# Shaping a minibinder against a TerB family protein

The target is a tellurite resistance TerB family protein from the Vibrio harveyi group, possibly a single domain of it.

Target sequence: AKADGHVDQHEMARIEQALTEMGADDHVRQLVHQELHKPLDPAEIARLATSPQQASEIYLASLIVADEQNFMEKAYLQELAKQLNLSPEVTYQLEAQLQ

Starting binder: SSSREIRRLLRALKALRDARGEDRQEALRDFAEEAREFVREARRNPDDPRERAFFRFILAAALARLVAILDEEERAQ

Every structure and outcome here is computed by a model, and none is measured.

The binder has 77 residues in three helices. Helix 1 lies against target E57, L60, A61 and I64, while helix 2 meets target M22 and D25. Helix 3 runs along the target's surface, placing binder F57 against target E35, I45, L48 and I58, and binder L63 against target L19, M22 and V32. The starting design is the initial running best, and each candidate modifies the running best of the moment.

## 1. S3T and R56T

Problem: Is the candidate with S3T and R56T predicted to bind more strongly or more weakly than the running best?

Solution: More strongly, so it becomes the running best. In helix 1, T3 gives up serine's hydrogen bond to target E57. In helix 3, T56 loses arginine's salt bridge to target E35 but rests against target L31 and V32, and no longer puts a positive charge near target K38. Relieving that repulsion may help, though neither change is tested alone.

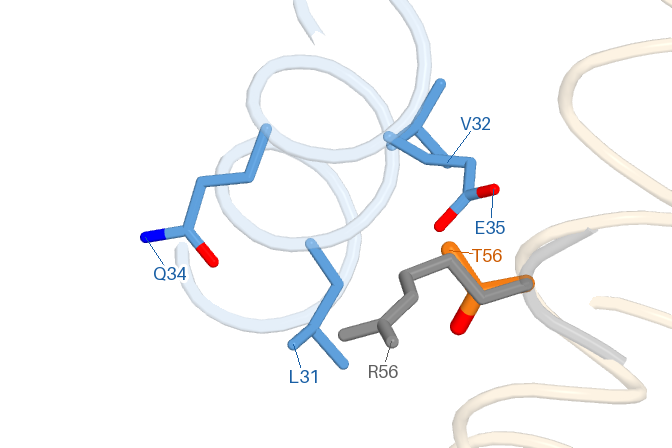
R56T near target L31, V32 and E35, with the old side chain gray, the new one orange and target residues blue. Each close-up shows one of several predicted models, with close polar atoms joined by dashes; the discussion ignores those that don't recur across predictions.

## 2. R50S

Problem: Would R50S hurt how the binder sticks to the target?

Solution: No real effect is predicted, and R50 stays. Early in helix 3, arginine leans on target T50, which serine only grazes. That contact appears to contribute little.

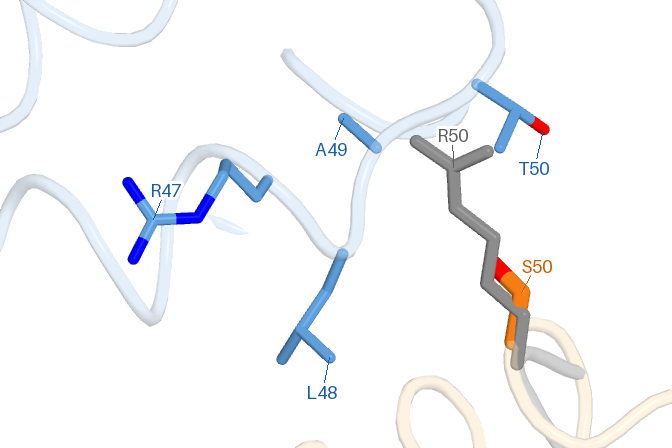
R50S beside target R47, L48, A49 and T50.

## 3. R43L and I58L

Problem: Do R43L and I58L improve recognition of the target?

Solution: No, predicted recognition is essentially unaffected, and neither is kept. In helix 2, L43 retains contact with target V28 but loses the salt bridge to target D25, which thus seems dispensable. In helix 3, either residue at 58 only skims target E57 and A61.

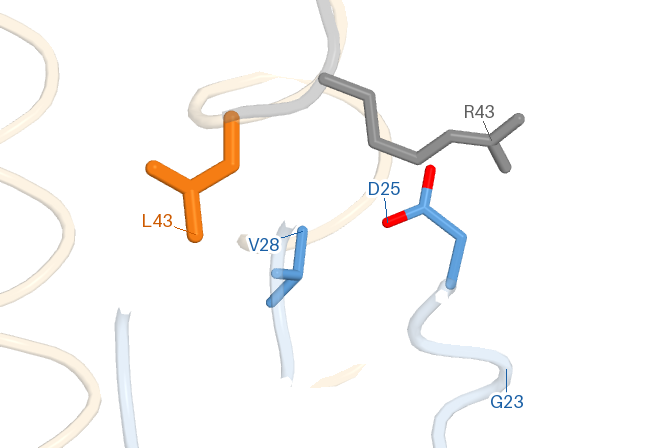
R43L with target G23, D25 and V28.

## 4. I6V

Problem: Would I6V help or hurt the interaction?

Solution: It is predicted to help greatly, and V6 joins the running best. Both side chains sit in helix 1 against target E57, so the contacts do not explain the gain. Removing one carbon may let the helix settle more comfortably.

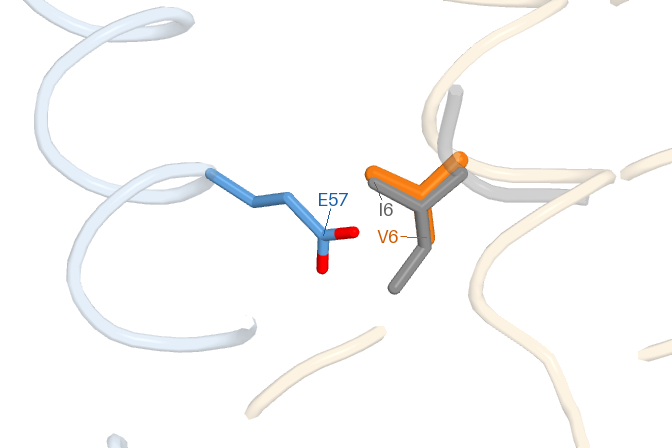
I6V next to target E57.

## 5. A61L

Problem: Suppose A61L is introduced into the binder. What happens to binding?

Solution: It is expected to improve, and the change carries forward. Alanine on helix 3 hardly reaches target V65, whereas leucine nestles against both target A61 and V65. The longer hydrophobic side chain probably fills spare room over this nonpolar patch.

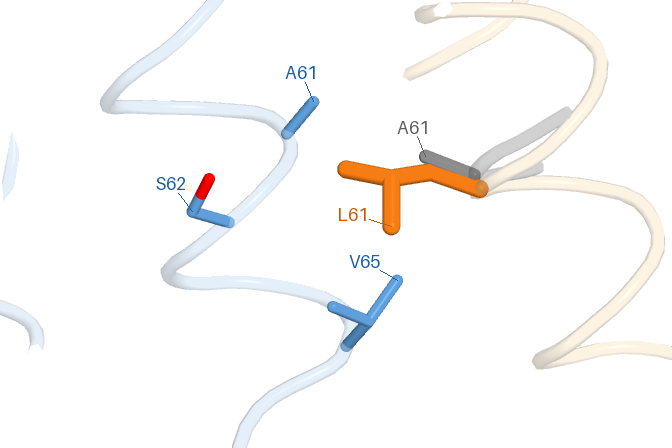
A61L facing target A61, S62 and V65.

## 6. A35L and F57K

Problem: Do A35L and F57K make a stronger or a weaker predicted binder?

Solution: A much weaker one, and both are dropped. L35 in helix 2 touches target M22 as alanine does, but binder L63 loses M22 and binder R36 loses its hydrogen bond to the target's E21 backbone. K57 in helix 3 forms a salt bridge with target E35 and, like phenylalanine, contacts target I45 and L48. Crowding at M22 or a charge beside hydrophobic residues could be responsible.

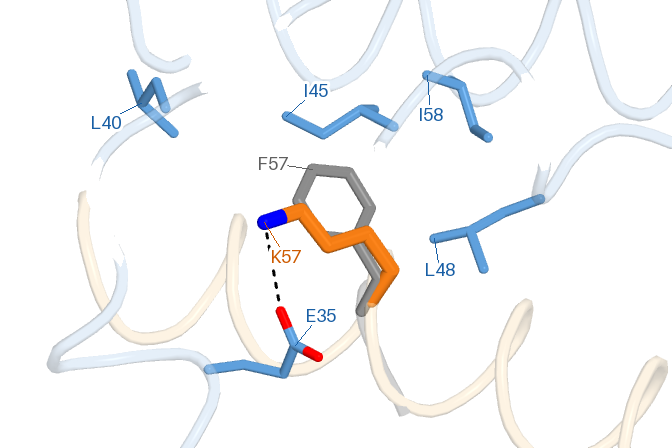
F57K among target E35, L40, I45, L48 and I58.

## 7. R17F

Problem: Would R17F hurt the binder's hold on the target?

Solution: Yes, it is predicted to hurt badly, so R17 stays. From helix 1, arginine hydrogen-bonds to the backbone of target I64. Phenylalanine's side chain cannot donate that bond and finds no lasting contact. Binder K14 gains a bond to the target's L98 backbone, apparently too little to compensate.

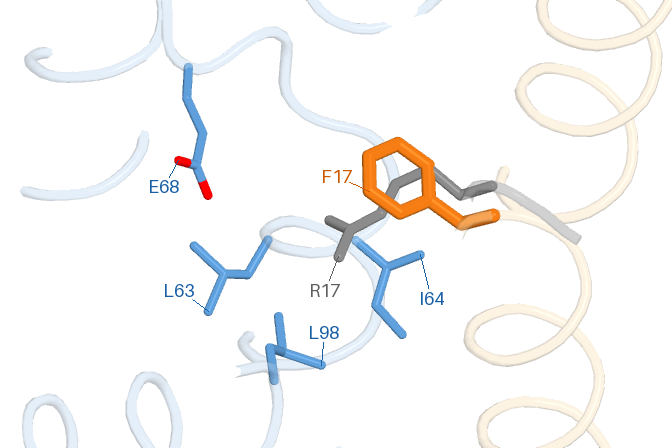
R17F near target L63, I64, E68 and L98.

## 8. F31P, F54L and L70F

Problem: Do F31P, F54L and L70F confer better recognition?

Solution: No, predicted recognition worsens sharply, and the candidate is discarded. The model cannot place it reliably, so its contacts are unknown. In the running best, F31 brushes target M22, F54 covers target Q54, E57 and I58, and L70 meets target R14. Proline may disrupt helix 2, but the two helix 3 changes could also contribute.

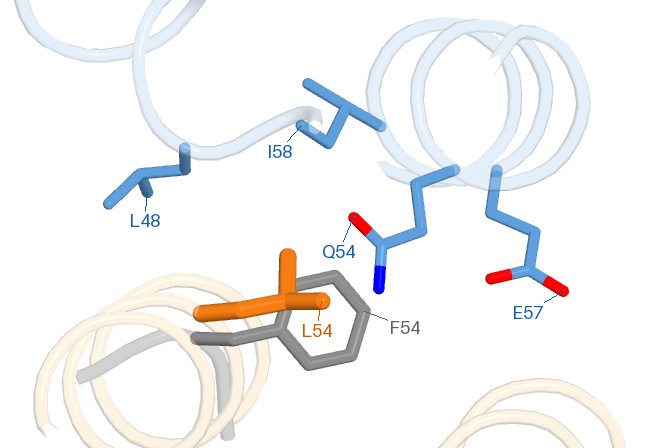
F54L with target L48, Q54, E57 and I58.

## 9. L63D

Problem: Does L63D help or hurt the interaction?

Solution: It is predicted to hurt severely, and L63 is retained. This helix 3 leucine sits against target I15, L19 and M22, while the aspartate candidate has no dependable binding position. Burying a carboxylate among those hydrophobic side chains would probably cost it water without supplying a partner.

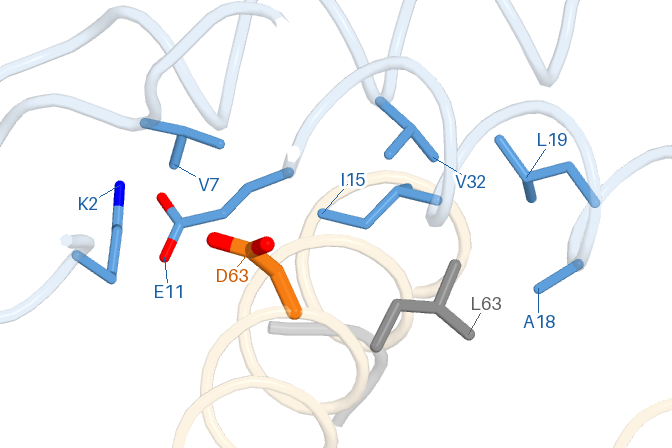
L63D overlaid on the earlier design's pose, near target I15, A18, L19 and V32.

## 10. R17K, F57H and R65E

Problem: Suppose R17K, F57H and R65E arrive together. How does binding respond?

Solution: It is expected to improve, and all three enter the running best. K17 keeps the hydrogen bond to the target's I64 backbone and adds one to its A66 backbone. H57 preserves the ring's contacts with target E35, I45 and L48 while also hydrogen-bonding to E35. On helix 3, E65 touches target V65 just as arginine does. The added bonds are plausible contributors, but no single change can be credited.

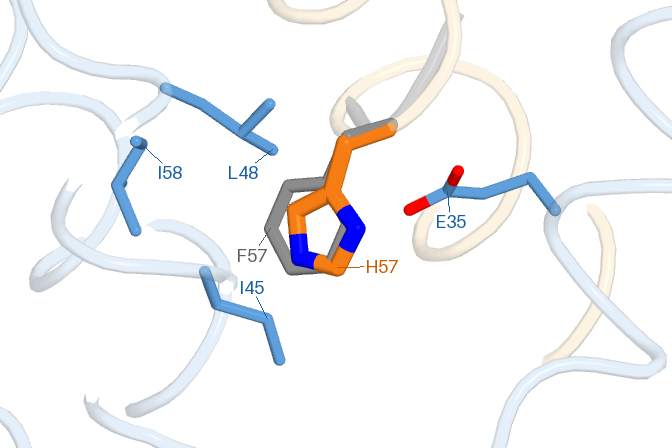
F57H among target E35, I45, L48 and I58.

## 11. R7Y, A53W and D71W

Problem: With R7Y, A53W and D71W, is predicted binding stronger or weaker?

Solution: Far weaker, with no trustworthy placement on the target, so none is kept. The changes remove the salt bridges from binder R7 to target E57 and from binder D71 to target R14. They also put tryptophan where the small A53 of helix 3 grazes target L48. Lost charge pairing, excess bulk or both may be the cause.

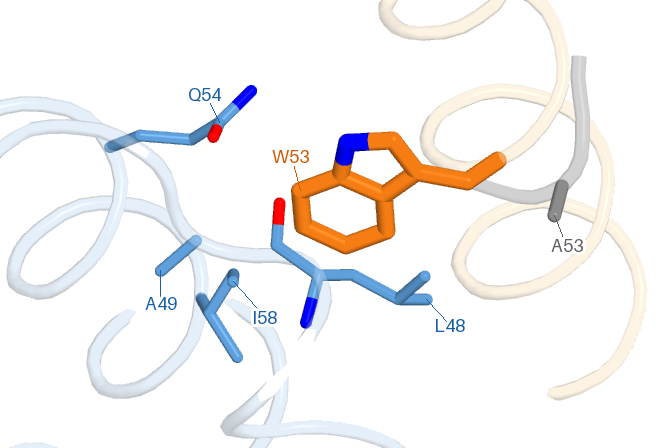
A53W near target L48, A49, Q54 and I58.

## 12. R43M and P46L

Problem: Would R43M and P46L hurt how the binder sticks?

Solution: No, they are predicted to help, and both carry forward. M43 trades arginine's hydrogen bond to the target's G23 backbone for packing against target A24, D25 and V28. In the following loop, L46 reaches target H27 and V28, where proline has no stable contact. Together they seem to extend the nonpolar interface.

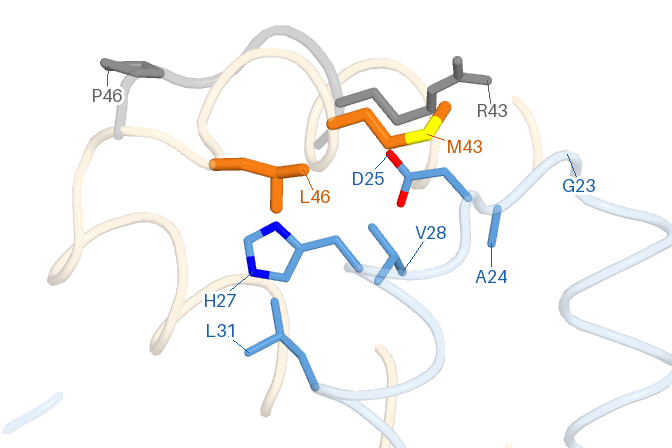
R43M and P46L around target A24, D25, H27 and V28.

## 13. A64P

Problem: Does A64P improve recognition of the target?

Solution: No, the prediction is about level, and A64 stays. Proline fits against target I15 and L36, which alanine scarcely touches, but binder I58 and V67 lose contact with target I58 and E11 respectively. Strain from a proline in helix 3 may offset the closer fit.

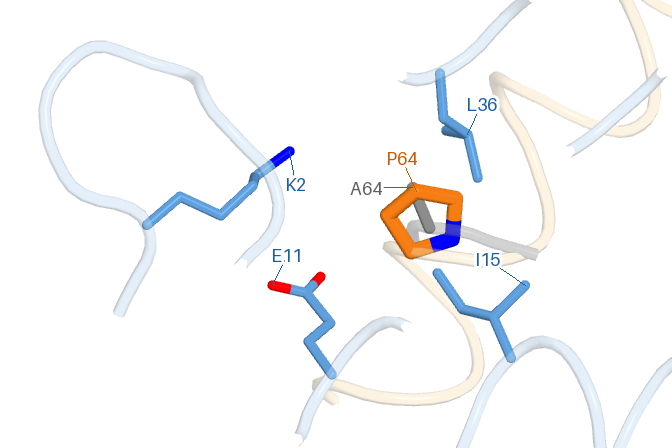
A64P with target K2, E11, I15 and L36.

## 14. A53S

Problem: Would A53S help or hurt the interaction?

Solution: Neither, according to the prediction, so it is not adopted. Serine, like alanine, only brushes target L48, and its hydroxyl gains no bond to the target. Either small residue seems acceptable.

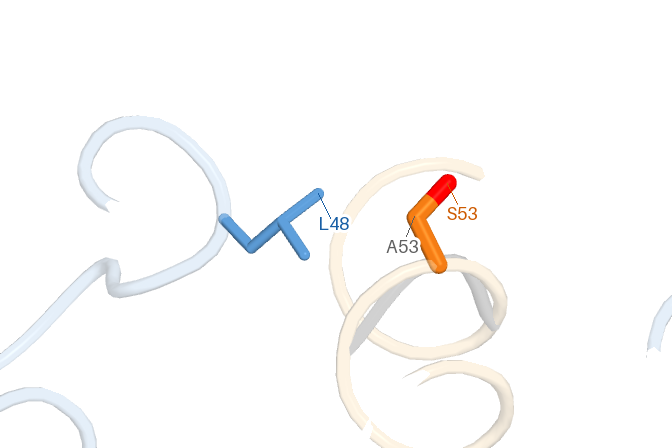
A53S beside target L48.

## 15. A68R

Problem: If A68R is introduced, what happens to binding?

Solution: Little change is expected, and the running best stands. Alanine in helix 3 just grazes target A1, while arginine contacts target K2 and forms a salt bridge with target E11. Elsewhere, binder V39 loses target M22, and binder M43 loses target A24 and D25, possibly cancelling the gain.

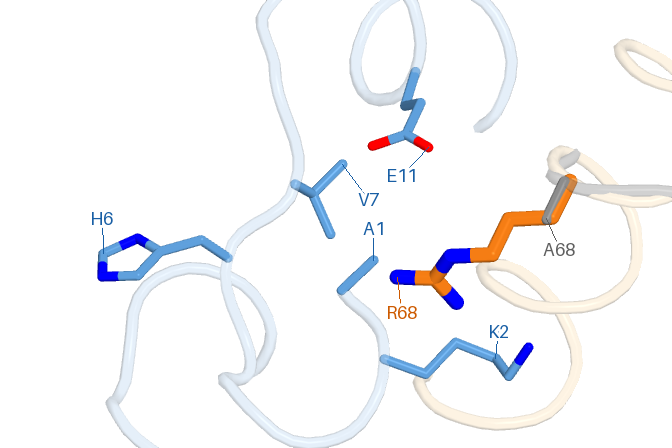
A68R near target A1, K2 and E11.

## 16. A42L and L66F

Problem: Do A42L and L66F give a stronger or a weaker predicted binder?

Solution: Neither; it comes out roughly equivalent and is set aside. L42 in helix 2 newly reaches target V28, and F66 in helix 3 presses on target M22, which leucine only skims. Meanwhile, binder T3 and R7 stop packing against target E57. The extra bulk may redistribute contact without improving the overall fit.

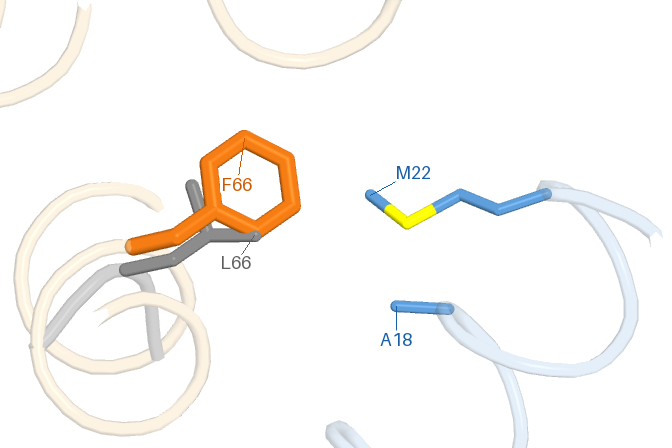
L66F facing target A18 and M22.

## 17. V6Y, H57V and I58M

Problem: Would V6Y, H57V and I58M hurt the binder's grip?

Solution: Yes, a large loss is predicted, and all are dropped. Y6 still meets target E57. V57 loses histidine's hydrogen bond to target E35 and its contact with target I45. M58 spreads from target I58 onto E57 and A61, while binder L61 loses target A61 and V65. Bulk at 6 or 58 may displace the helices, and valine may underfill the site at 57, but these effects cannot be separated.

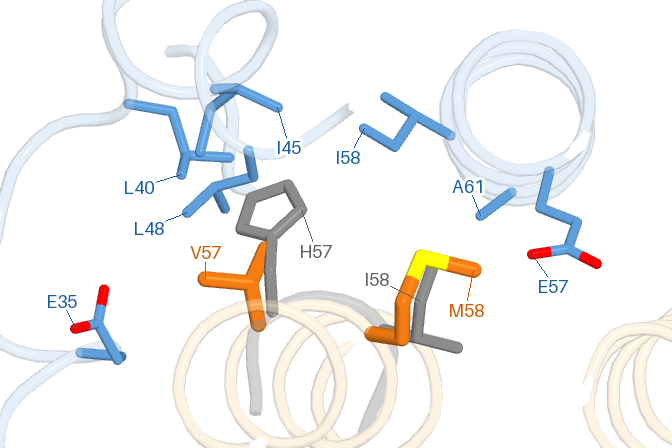
H57V and I58M near target E35, I45, L48, E57, I58 and A61.

## 18. A32F

Problem: Does A32F confer improved recognition?

Solution: No, predicted recognition is about the same, so A32 remains. Phenylalanine reaches from helix 2 to target A18, E21 and M22, where alanine has no persistent contact, while binder T56 loses target V32. Covering more surface here brings no clear benefit.

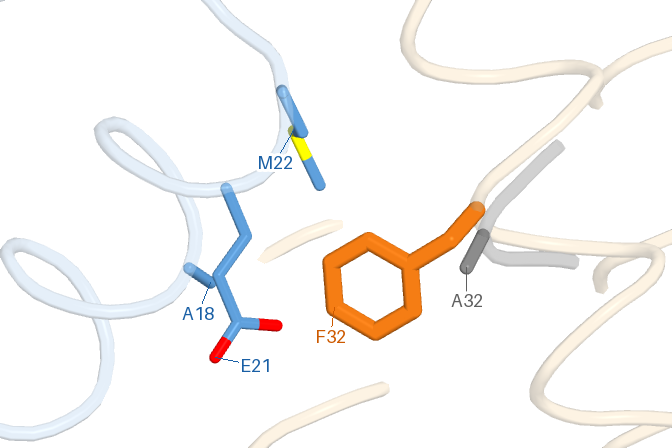
A32F against target A18, E21 and M22.

## The resulting design

The best design overall is candidate 12, carrying S3T, I6V, R17K, R43M, P46L, R56T, F57H, A61L and R65E. It is predicted to bind far better than the start, with a confidently modelled interface.

Final sequence: SSTREVRRLLRALKALKDARGEDRQEALRDFAEEAREFVREAMRNLDDPRERAFFTHILALALAELVAILDEEERAQ

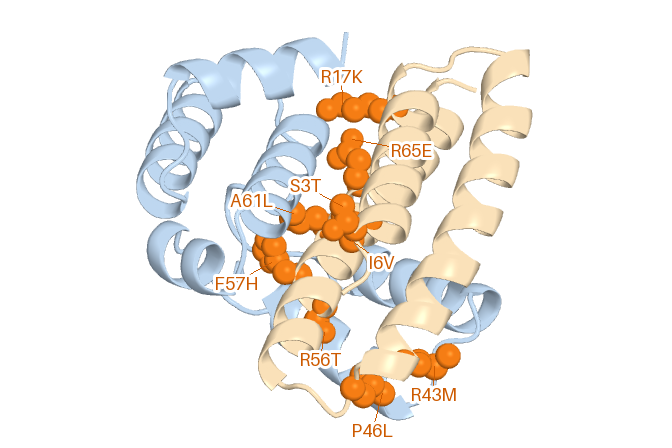
The final complex, with the target pale blue, the binder pale orange and side chains that differ from the start as orange spheres.

## What this target wants

The predictions favor hydrophobic side chains on helix 3, with L63 against target I15, L19 and M22, and L61 over target A61 and V65. On helix 1, they favor the compact V6 beside target E57 and a hydrogen-bond donor at 17, such as lysine, for the target backbone near I64. Single changes support each of these positions.

Evidence from combined changes supports T56 against target L31 and V32, a ring at 57 (histidine also bonds to target E35), and M43 with L46 around target V28. The best design also retains F54 and salt bridges to target E57 and R14, though none is tested alone.

The predictions argue against aspartate at binder position 63 and phenylalanine at 17 and, less certainly, against lysine or valine at 57 and several bulky aromatics introduced at once. New contacts from binder positions 32, 42, 64, 66 and 68 bring no clear predicted gain, so an added contact is best judged alongside what the rest of the interface loses.